The binder, a nanobody, covers one face of a helix on its target, a polymerase beta nucleotidyltransferase domain-containing protein, along with a neighbouring strand and charged loops. All structures and binding outcomes described here come from computational prediction, not experiment.

Target: MHLSEECKKKIVDFLREKFKPKFIYLFGSFAKGEGREDSDIDLAIYTDEVIGPYDLFLAANLLSFEVKRDVQIVHLKDTTTVFAAQIVGTREVLYCEDEQQMAYYNIRALKDYAKLNEERKMILDAIERDGKIYG

Starting binder: QVQLVESGGGLVQAGGSLRLSCAASGIIFSDYSMAWYRQDPGKQRALVARIFTEDLALYDDSVKGRFTISRDNAKNTVHLQMNSLKPEDTAVYYCNANHFLTRVKYWGQGTQVTVSS

Structure prediction before any mutation:
């Protein structure tokens, strides 16, 4: 299943008021149209502001009561290289006020992931060339 | 090893009260928000109430004014005081712990609450 447009509007309005994000992604099962009754709503936000350790978690819980479904929220500046690439690769854009900054973020996330894979390839190629276990 | 053990469920007549308890072990209790979820037959677990600190709790609209969640950090326990119970409150109630930073979740085994008319 997909999220309703009413649900998406509630999410966007809440997050804009709370964090003033530059953009918001939906990812995970609902972004793929594969949501179930027990699926979480997976959200990612980007802002230049510092978000305190409780604020994001509290916001996710407040939103969960409003939409009657567990919500997870990640800050895109705090994600790992692999997770950021997964989010970008499966995203549905719910809100964007700065198209250039969003495009820059997406390109950077995918470039960092590609660089990680090149580093792994160089290690694997060196092992095959030498025929030895490093360590 | 992390354990959440619920108690206090049972059979009660409509209009009555129950107090659910959950004892936590194997965690640093103050690092977790604590919650009660309910599961109706054939449905998914639904959040009933969550407590962050002794002074900050959130409730589903259907239970506001009737249920009170509380925590005792010294005893590593969370409670749900359930007043003015209705037959529609009948469900299995689960204790949940969710870490403020890592978001790791733990679940109890559940305790049955049955409200008869």
């Amino acid at each position: 299943m997909h999220l309703s447009e009413e649900c998406k509007k509630k999410i966007v309005d809440f997050l804009r008021e709370k964090f003033k994000p530059k953009f918001i992604y939906l990812f995970g099962s609902f972004a793929k149209g594969e949501g179930r009754e027990d699926s979480d709503i997976d959200l990612a936000i980007y802002t230049d502001e510092v978000i305190g350790p409780y604020d994001l978690f509290l916001a996710a819980n407040l939103l969960s009561f409003e939409v009657k479904r567990d919500v997870q929220i990640v800050h895109l500046k705090d994600t790992t290289t692999v997770f950021a690439a997964q989010i970008v690769g499966t995203r549905e854009v719910l809100y964007c006020e700065d198209e250039q900054q969003m495009a820059y973020y997406n390109i950077r996330a995918l470039k960092d992931y590609a660089k990680l894979n090149e580093e792994r390839k160089m290690i694997l190629d060196a092992i095959e060339r030498d025929g030895k276990i490093y360590g | 090893q992390v354990q959440l053990v619920e108690s206090g469920g049972g059979l009660v007549q409509a209009g009555g009260s129950l107090r659910l308890s959950c004892a936590a072990s194997g965690i640093i209790f103050s690092d977790y928000s604590m919650a009660w979820y309910r599961q109706d037959p054939g449905k998914q677990r639904a959040l009933v109430a969550r407590i962050f600190t002794e002074d900050l709790a959130l409730y589903d609209d259907s239970v506001k004014g009737r249920f009170t969640i509380s925590r005792d950090n010294a005893k590593n326990t969370v409670h749900l005081q359930m007043n003015s119970l209705k037959p529609e409150d009948t469900a299995v109630y689960y204790c949940n712990a969710n870490h403020f930073l890592t978001r790791v979740k733990y679940w109890g085994q559940g305790t049955q609450v049955t409200v008869s008319s």

Numbering is sequential along each chain, without an antibody scheme. Each variant is made from the parent, the best design so far, and replacements are always in the binder.

The first variant carries Y59→M, F100→I and K105→H. Y59 grazes target F65, F100 rests against target Y54 and F57, and K105 forms salt bridges with target D40 and D70. With these replacements, the nanobody is predicted to bind more loosely. No reliable pose emerges, possibly because an aromatic ring and a positive charge disappear together.

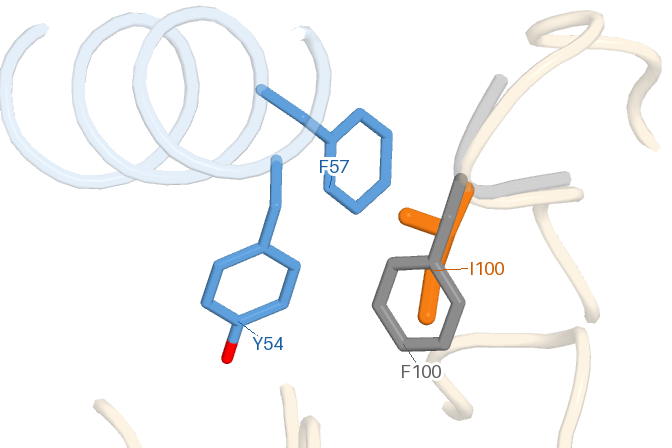
F100→I beside target Y54 and F57, with the old side chain gray, the new one orange and target residues blue. Throughout, dashed lines are the polar contacts of just the one model drawn; some don't hold up in repeat predictions, and the text doesn't count them.

Next come R50→E, F52→Q and Y59→R, all in CDR2. R50 hydrogen-bonds to target N61, F52 covers target F57, L58 and N61, and Y59 is peripheral. The set is likely detrimental to binding. Its placement is uncertain, but glutamine would plausibly cover the hydrophobic helix less well.

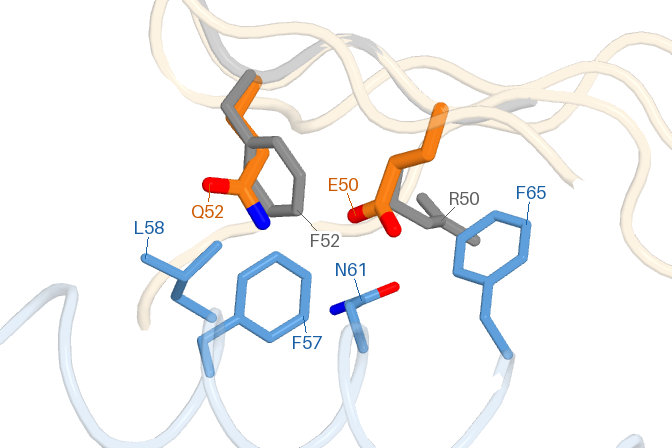
F52→Q and R50→E laid onto the parent's pose, near target F57, L58, N61 and F65.

L58→G, F100→Q and R103→P alter a leucine touching target N61, L62 and F65, and two CDR3 residues on target F57. The predicted grip loosens. New contacts cannot be assigned; lost nonpolar surface or a proline-constrained loop could be responsible.

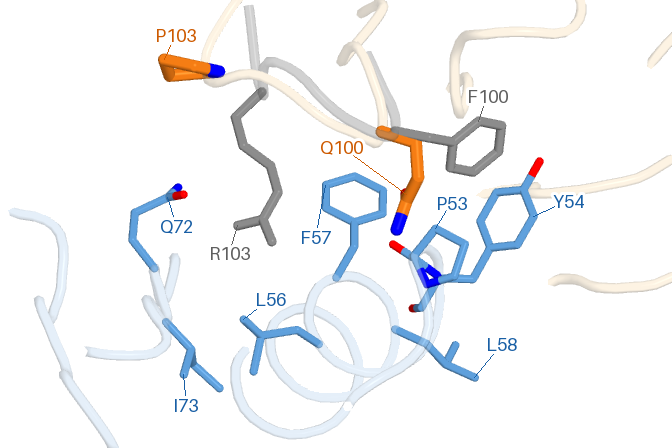
R103→P and F100→Q laid onto the parent's pose, near target Y54, F57 and I73.

F52→H, Y59→L and R103→H change two neighbours of target F57 and the light contact with target F65. Against the parent, the modelled hold is looser. The complex is unresolved, though histidine may be too small and polar to stand in for F52.

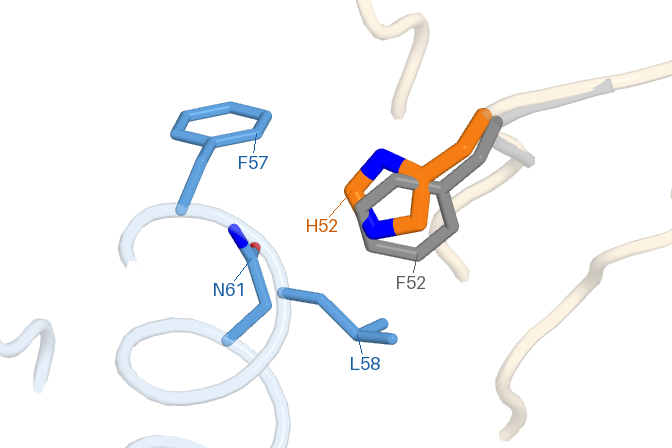
F52→H laid onto the parent's pose, beside target F57, L58 and N61.

Y59→F, N98→Q and L101→A involve residues touching target F65, F57 and P53, respectively. Swapped in, they boost predicted binding, and this variant becomes the parent. F59 still grazes target F65 and Q98 stays on target F57, while A101 has no stable partner. These contacts do not explain the gain.

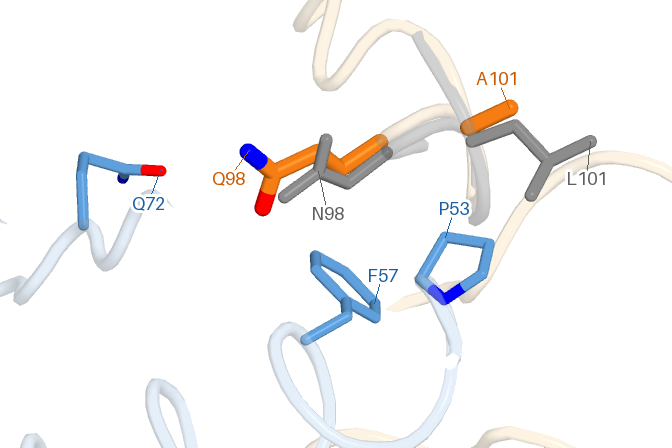
N98→Q and L101→A with target P53, F57 and Q72.

F52→N, L58→I and R103→K affect two hydrophobic residues around target N61 and the arginine on target F57. When they are introduced, predicted binding declines sharply. No dependable pose remains. Losing the ring at 52 is the most drastic chemical change, but the two conservative replacements may also contribute.

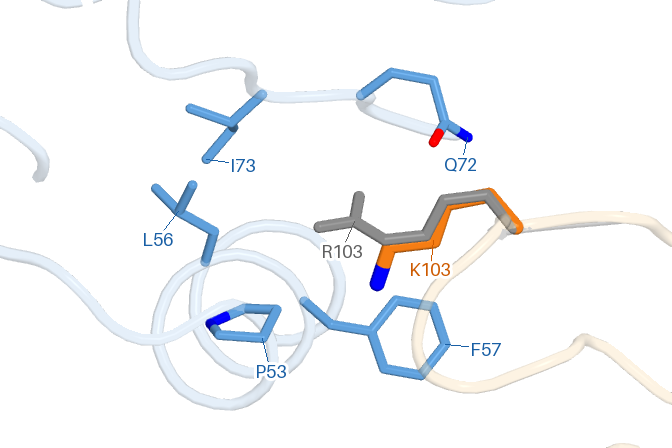
R103→K laid onto the parent's pose, near target L56, F57, Q72 and I73.

F59→Y, F100→N and R103→S restore a hydroxyl near target F65 and shorten two side chains lying on target F57. This variant is expected to bind much more loosely. Its position is unclear; small polar residues probably leave target Y54 and F57 poorly covered.

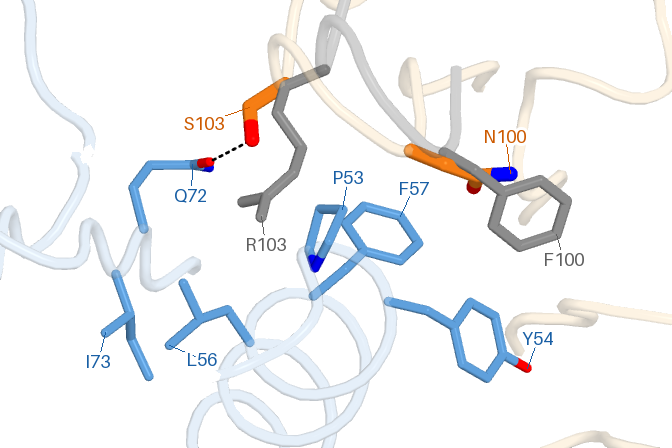
R103→S and F100→N near target P53, Y54, F57 and I73.

R50→G, L56→A and L58→Y replace the hydrogen-bond partner of target N61, a leucine skimming target L58, and the leucine against target L62 and F65. The computed grip loosens greatly. No trustworthy pose results, but glycine may leave a gap and tyrosine may crowd the helix.

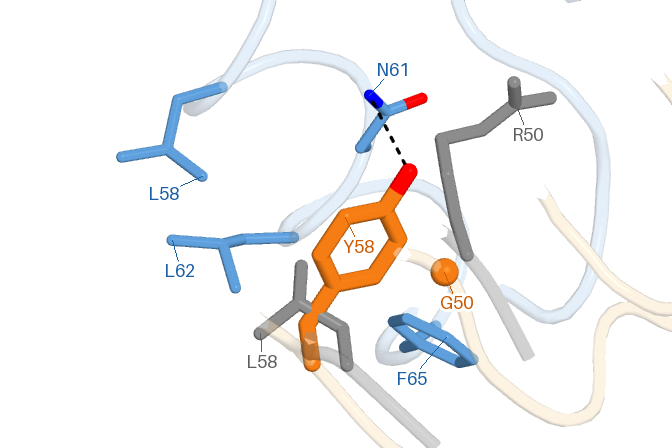
L58→Y and R50→G with target L58, N61, L62 and F65.

S33→L, F52→V and L58→I change a CDR1 serine touching target F57 and two residues spanning the target helix from F57 to F65. The predicted hold is far looser than the parent's. The arrangement is uncertain: leucine may be too bulky at 33, and the beta-branched residues may fit the helix poorly.

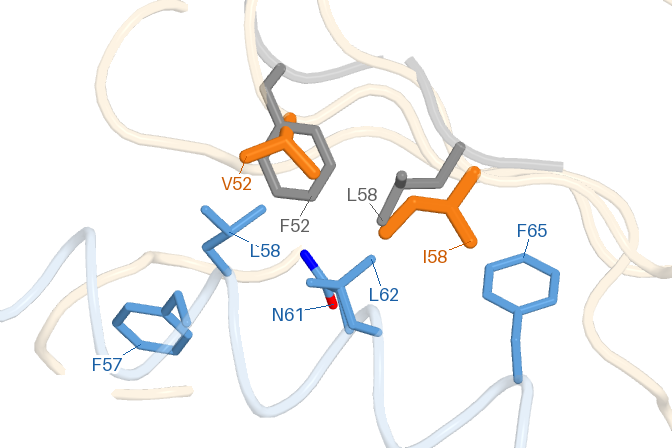
L58→I and F52→V with target F57, L58, N61, L62 and F65.

S33→G, F59→Y and V104→I follow. S33 touches target F57, F59 brushes target F65, and V104 has no lasting target contact. Together they greatly boost predicted binding and are carried forward. G33 only skims target F57, R103 leaves it, and A101 reaches target P53; contacts at 59 and 104 are unchanged. Glycine may give the loops room to settle, although its effect is not isolated.

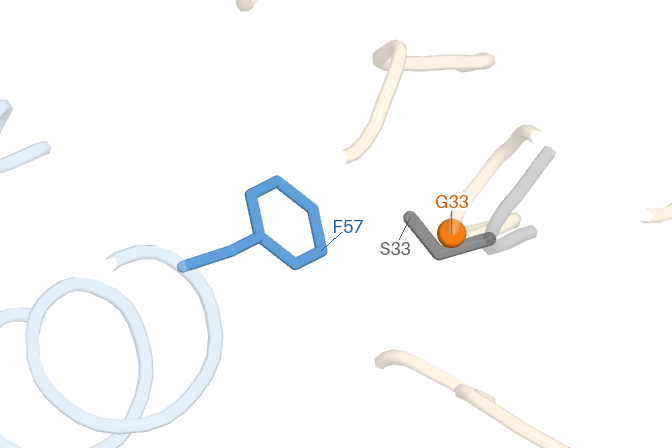
S33→G beside target F57.

E54→D, Y59→F and F100→Y alter a glutamate without a stable partner, the ring near target F65, and the ring on target Y54 and F57. With them, modelled binding improves, making this the parent. Binder D54 touches and hydrogen-bonds to target Y54, Y100 extends to target P53, and R103 lies against target L56 and F57. F59 remains marginal. Fuller enclosure of this end of the helix is the likely benefit.

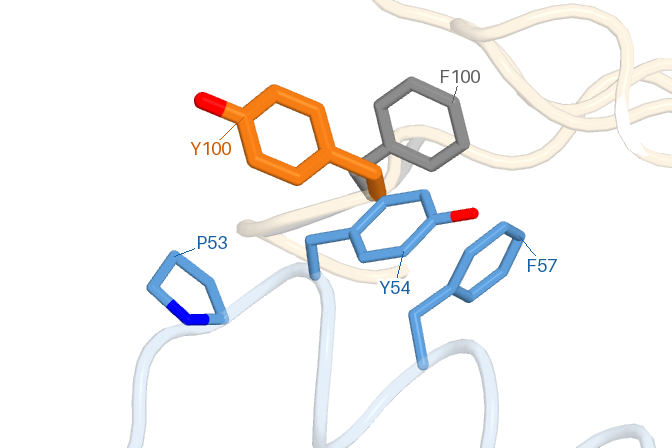
F100→Y with target P53, Y54 and F57.

Another variant combines R50→Y, H99→M and R103→F. All three original residues touch target F57, H99 only faintly; R50 also hydrogen-bonds to target N61, and R103 to the backbone of target I73. The binder is predicted to bind far more loosely. It finds no convincing pose, perhaps because rigid rings cannot reproduce both arginines' interactions.

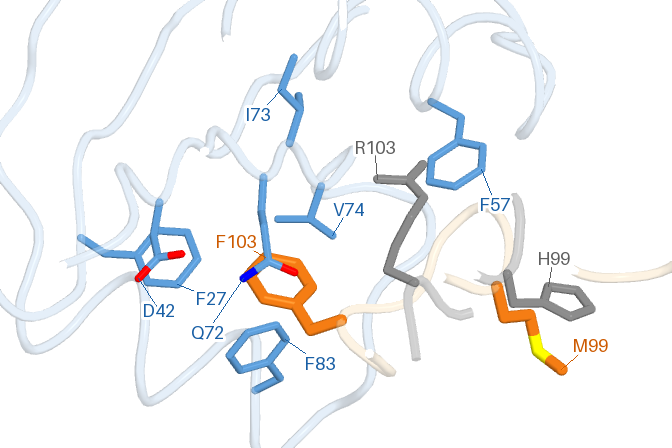
R103→F and H99→M near target F57, Q72 and I73.

F59→Y, R103→Y and I104→V change two residues with little or no target contact and the arginine on target L56, F57 and I73. The combination is likely neutral for binding, and the parent stays. Y103 keeps the backbone hydrogen bond and meets target F57, A60 and Q72, while Q98 loses its bond to target Q72. Gains and losses may cancel.

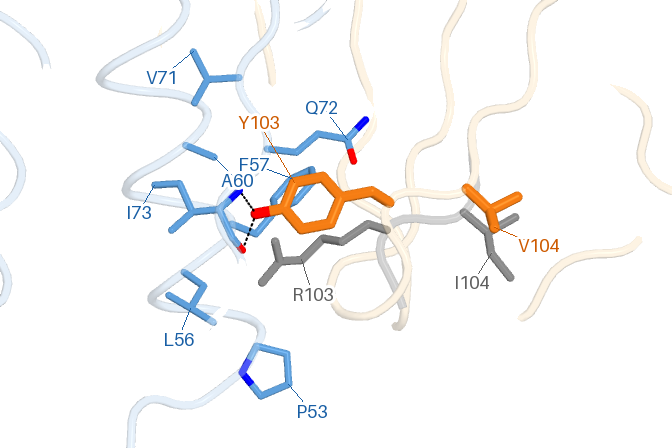
R103→Y and I104→V near target F57, A60, Q72 and I73.

T53→L, Q98→I and Y100→M come next. T53 grazes target Y54, Q98 touches target F57 and bonds to target Q72, and Y100 covers target P53, Y54 and F57. The predicted grip loosens markedly. L53 stays marginal, I98 lacks the hydrogen bond, and M100 misses target P53. Binder D54 loses its packing against target Y54, and R103 trades target L56 for Q72. Lost polar and aromatic contacts probably both matter.

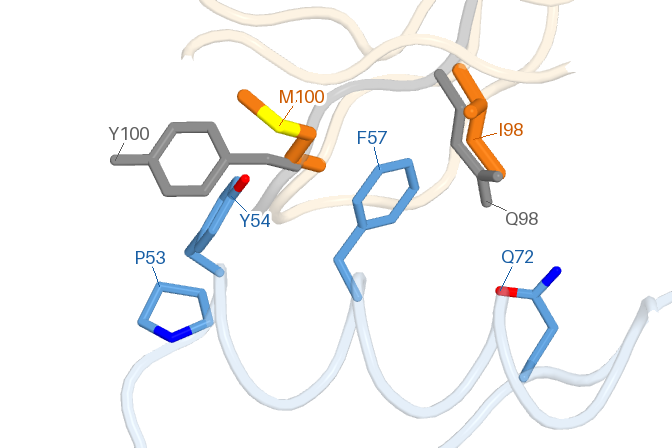
Y100→M and Q98→I with target P53, Y54, F57 and Q72.

R50→W, F52→Y and Y100→A replace three residues that together line the target helix from P53 to N61. The computed hold is looser than the parent's. W50 keeps the bond to target N61 and adds target L58 and F65, but Y52 leaves target L58 and N61, and A100 retains only target F57. D54 and A101 also lose their contacts. Extra packing at 50 apparently cannot offset the losses around target P53 and Y54.

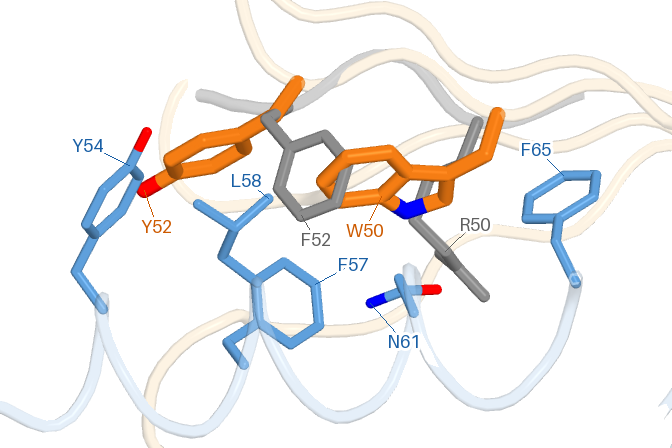
R50→W and F52→Y with target Y54, F57, L58, N61 and F65.

G33→N, F52→G and F59→R alter light contacts with target F57 and F65, and the ring spanning target Y54, F57, L58 and N61. They severely impair predicted binding. No pose is credible, plausibly because removing F52 hollows out the interface while asparagine crowds position 33.

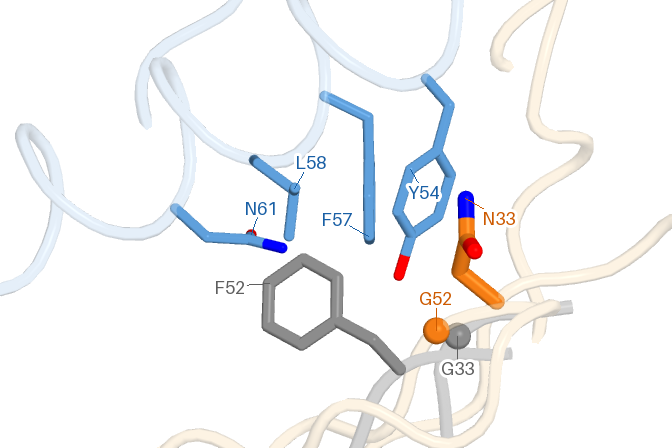
F52→G and G33→N with target Y54, F57, L58 and N61.

F59→L, A101→S and R103→E involve the residues beside target F65 and P53 and the arginine on target L56, F57 and I73. When they enter the parent, predicted binding declines. L59 and S101 preserve their contacts, but E103 touches only target Q72. Glutamate probably suits this spot poorly, offering less nonpolar reach and no side-chain hydrogen-bond donor.

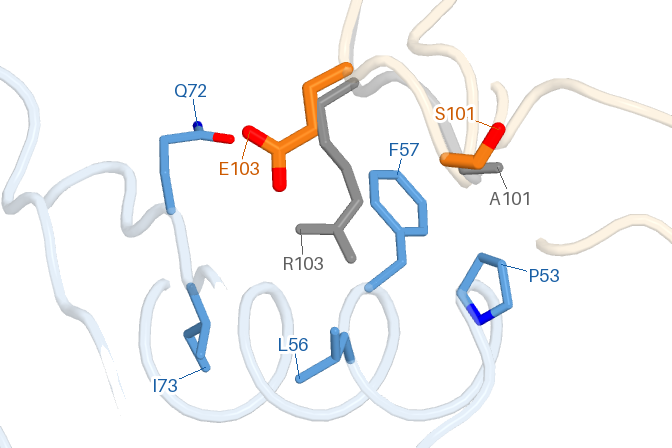
R103→E and A101→S near target P53, L56, F57, Q72 and I73.

The best design carries S33→G, E54→D, Y59→F, N98→Q, F100→Y, L101→A and V104→I, and is predicted to bind far better than the start, with a confidently modelled interface.

Final binder: QVQLVESGGGLVQAGGSLRLSCAASGIIFSDYGMAWYRQDPGKQRALVARIFTDDLALFDDSVKGRFTISRDNAKNTVHLQMNSLKPEDTAVYYCNAQHYATRIKYWGQGTQVTVSS

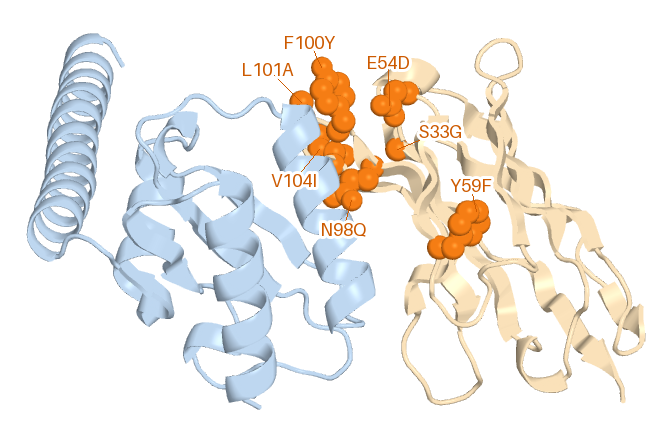
The final complex, with the target pale blue, the binder pale orange and side chains differing from the start as orange spheres.

Because replacements always came in groups, individual preferences are inferences. The predictions favor enclosing target Y54 and F57 with aromatic rings, phenylalanine at binder position 52 and tyrosine at 100, with small residues at 33 and 101. Binder L58 and framework L47 supply nonpolar cover around target F65.

Around this core they favor hydrogen bonds from binder R50, D54 and Q98 to target N61, Y54 and Q72, respectively. Position 103 suits a long donor, arginine or tyrosine, that reaches the backbone of target I73. Binder K105 pairs with target D40 and D70, and binder D60 with target K68, while positions 59 and 104 contribute little direct contact. The predictions argue against removing the rings at 52 and 100, reshaping binder L58, enlarging position 33, or placing short or acidic side chains at 50 and 103.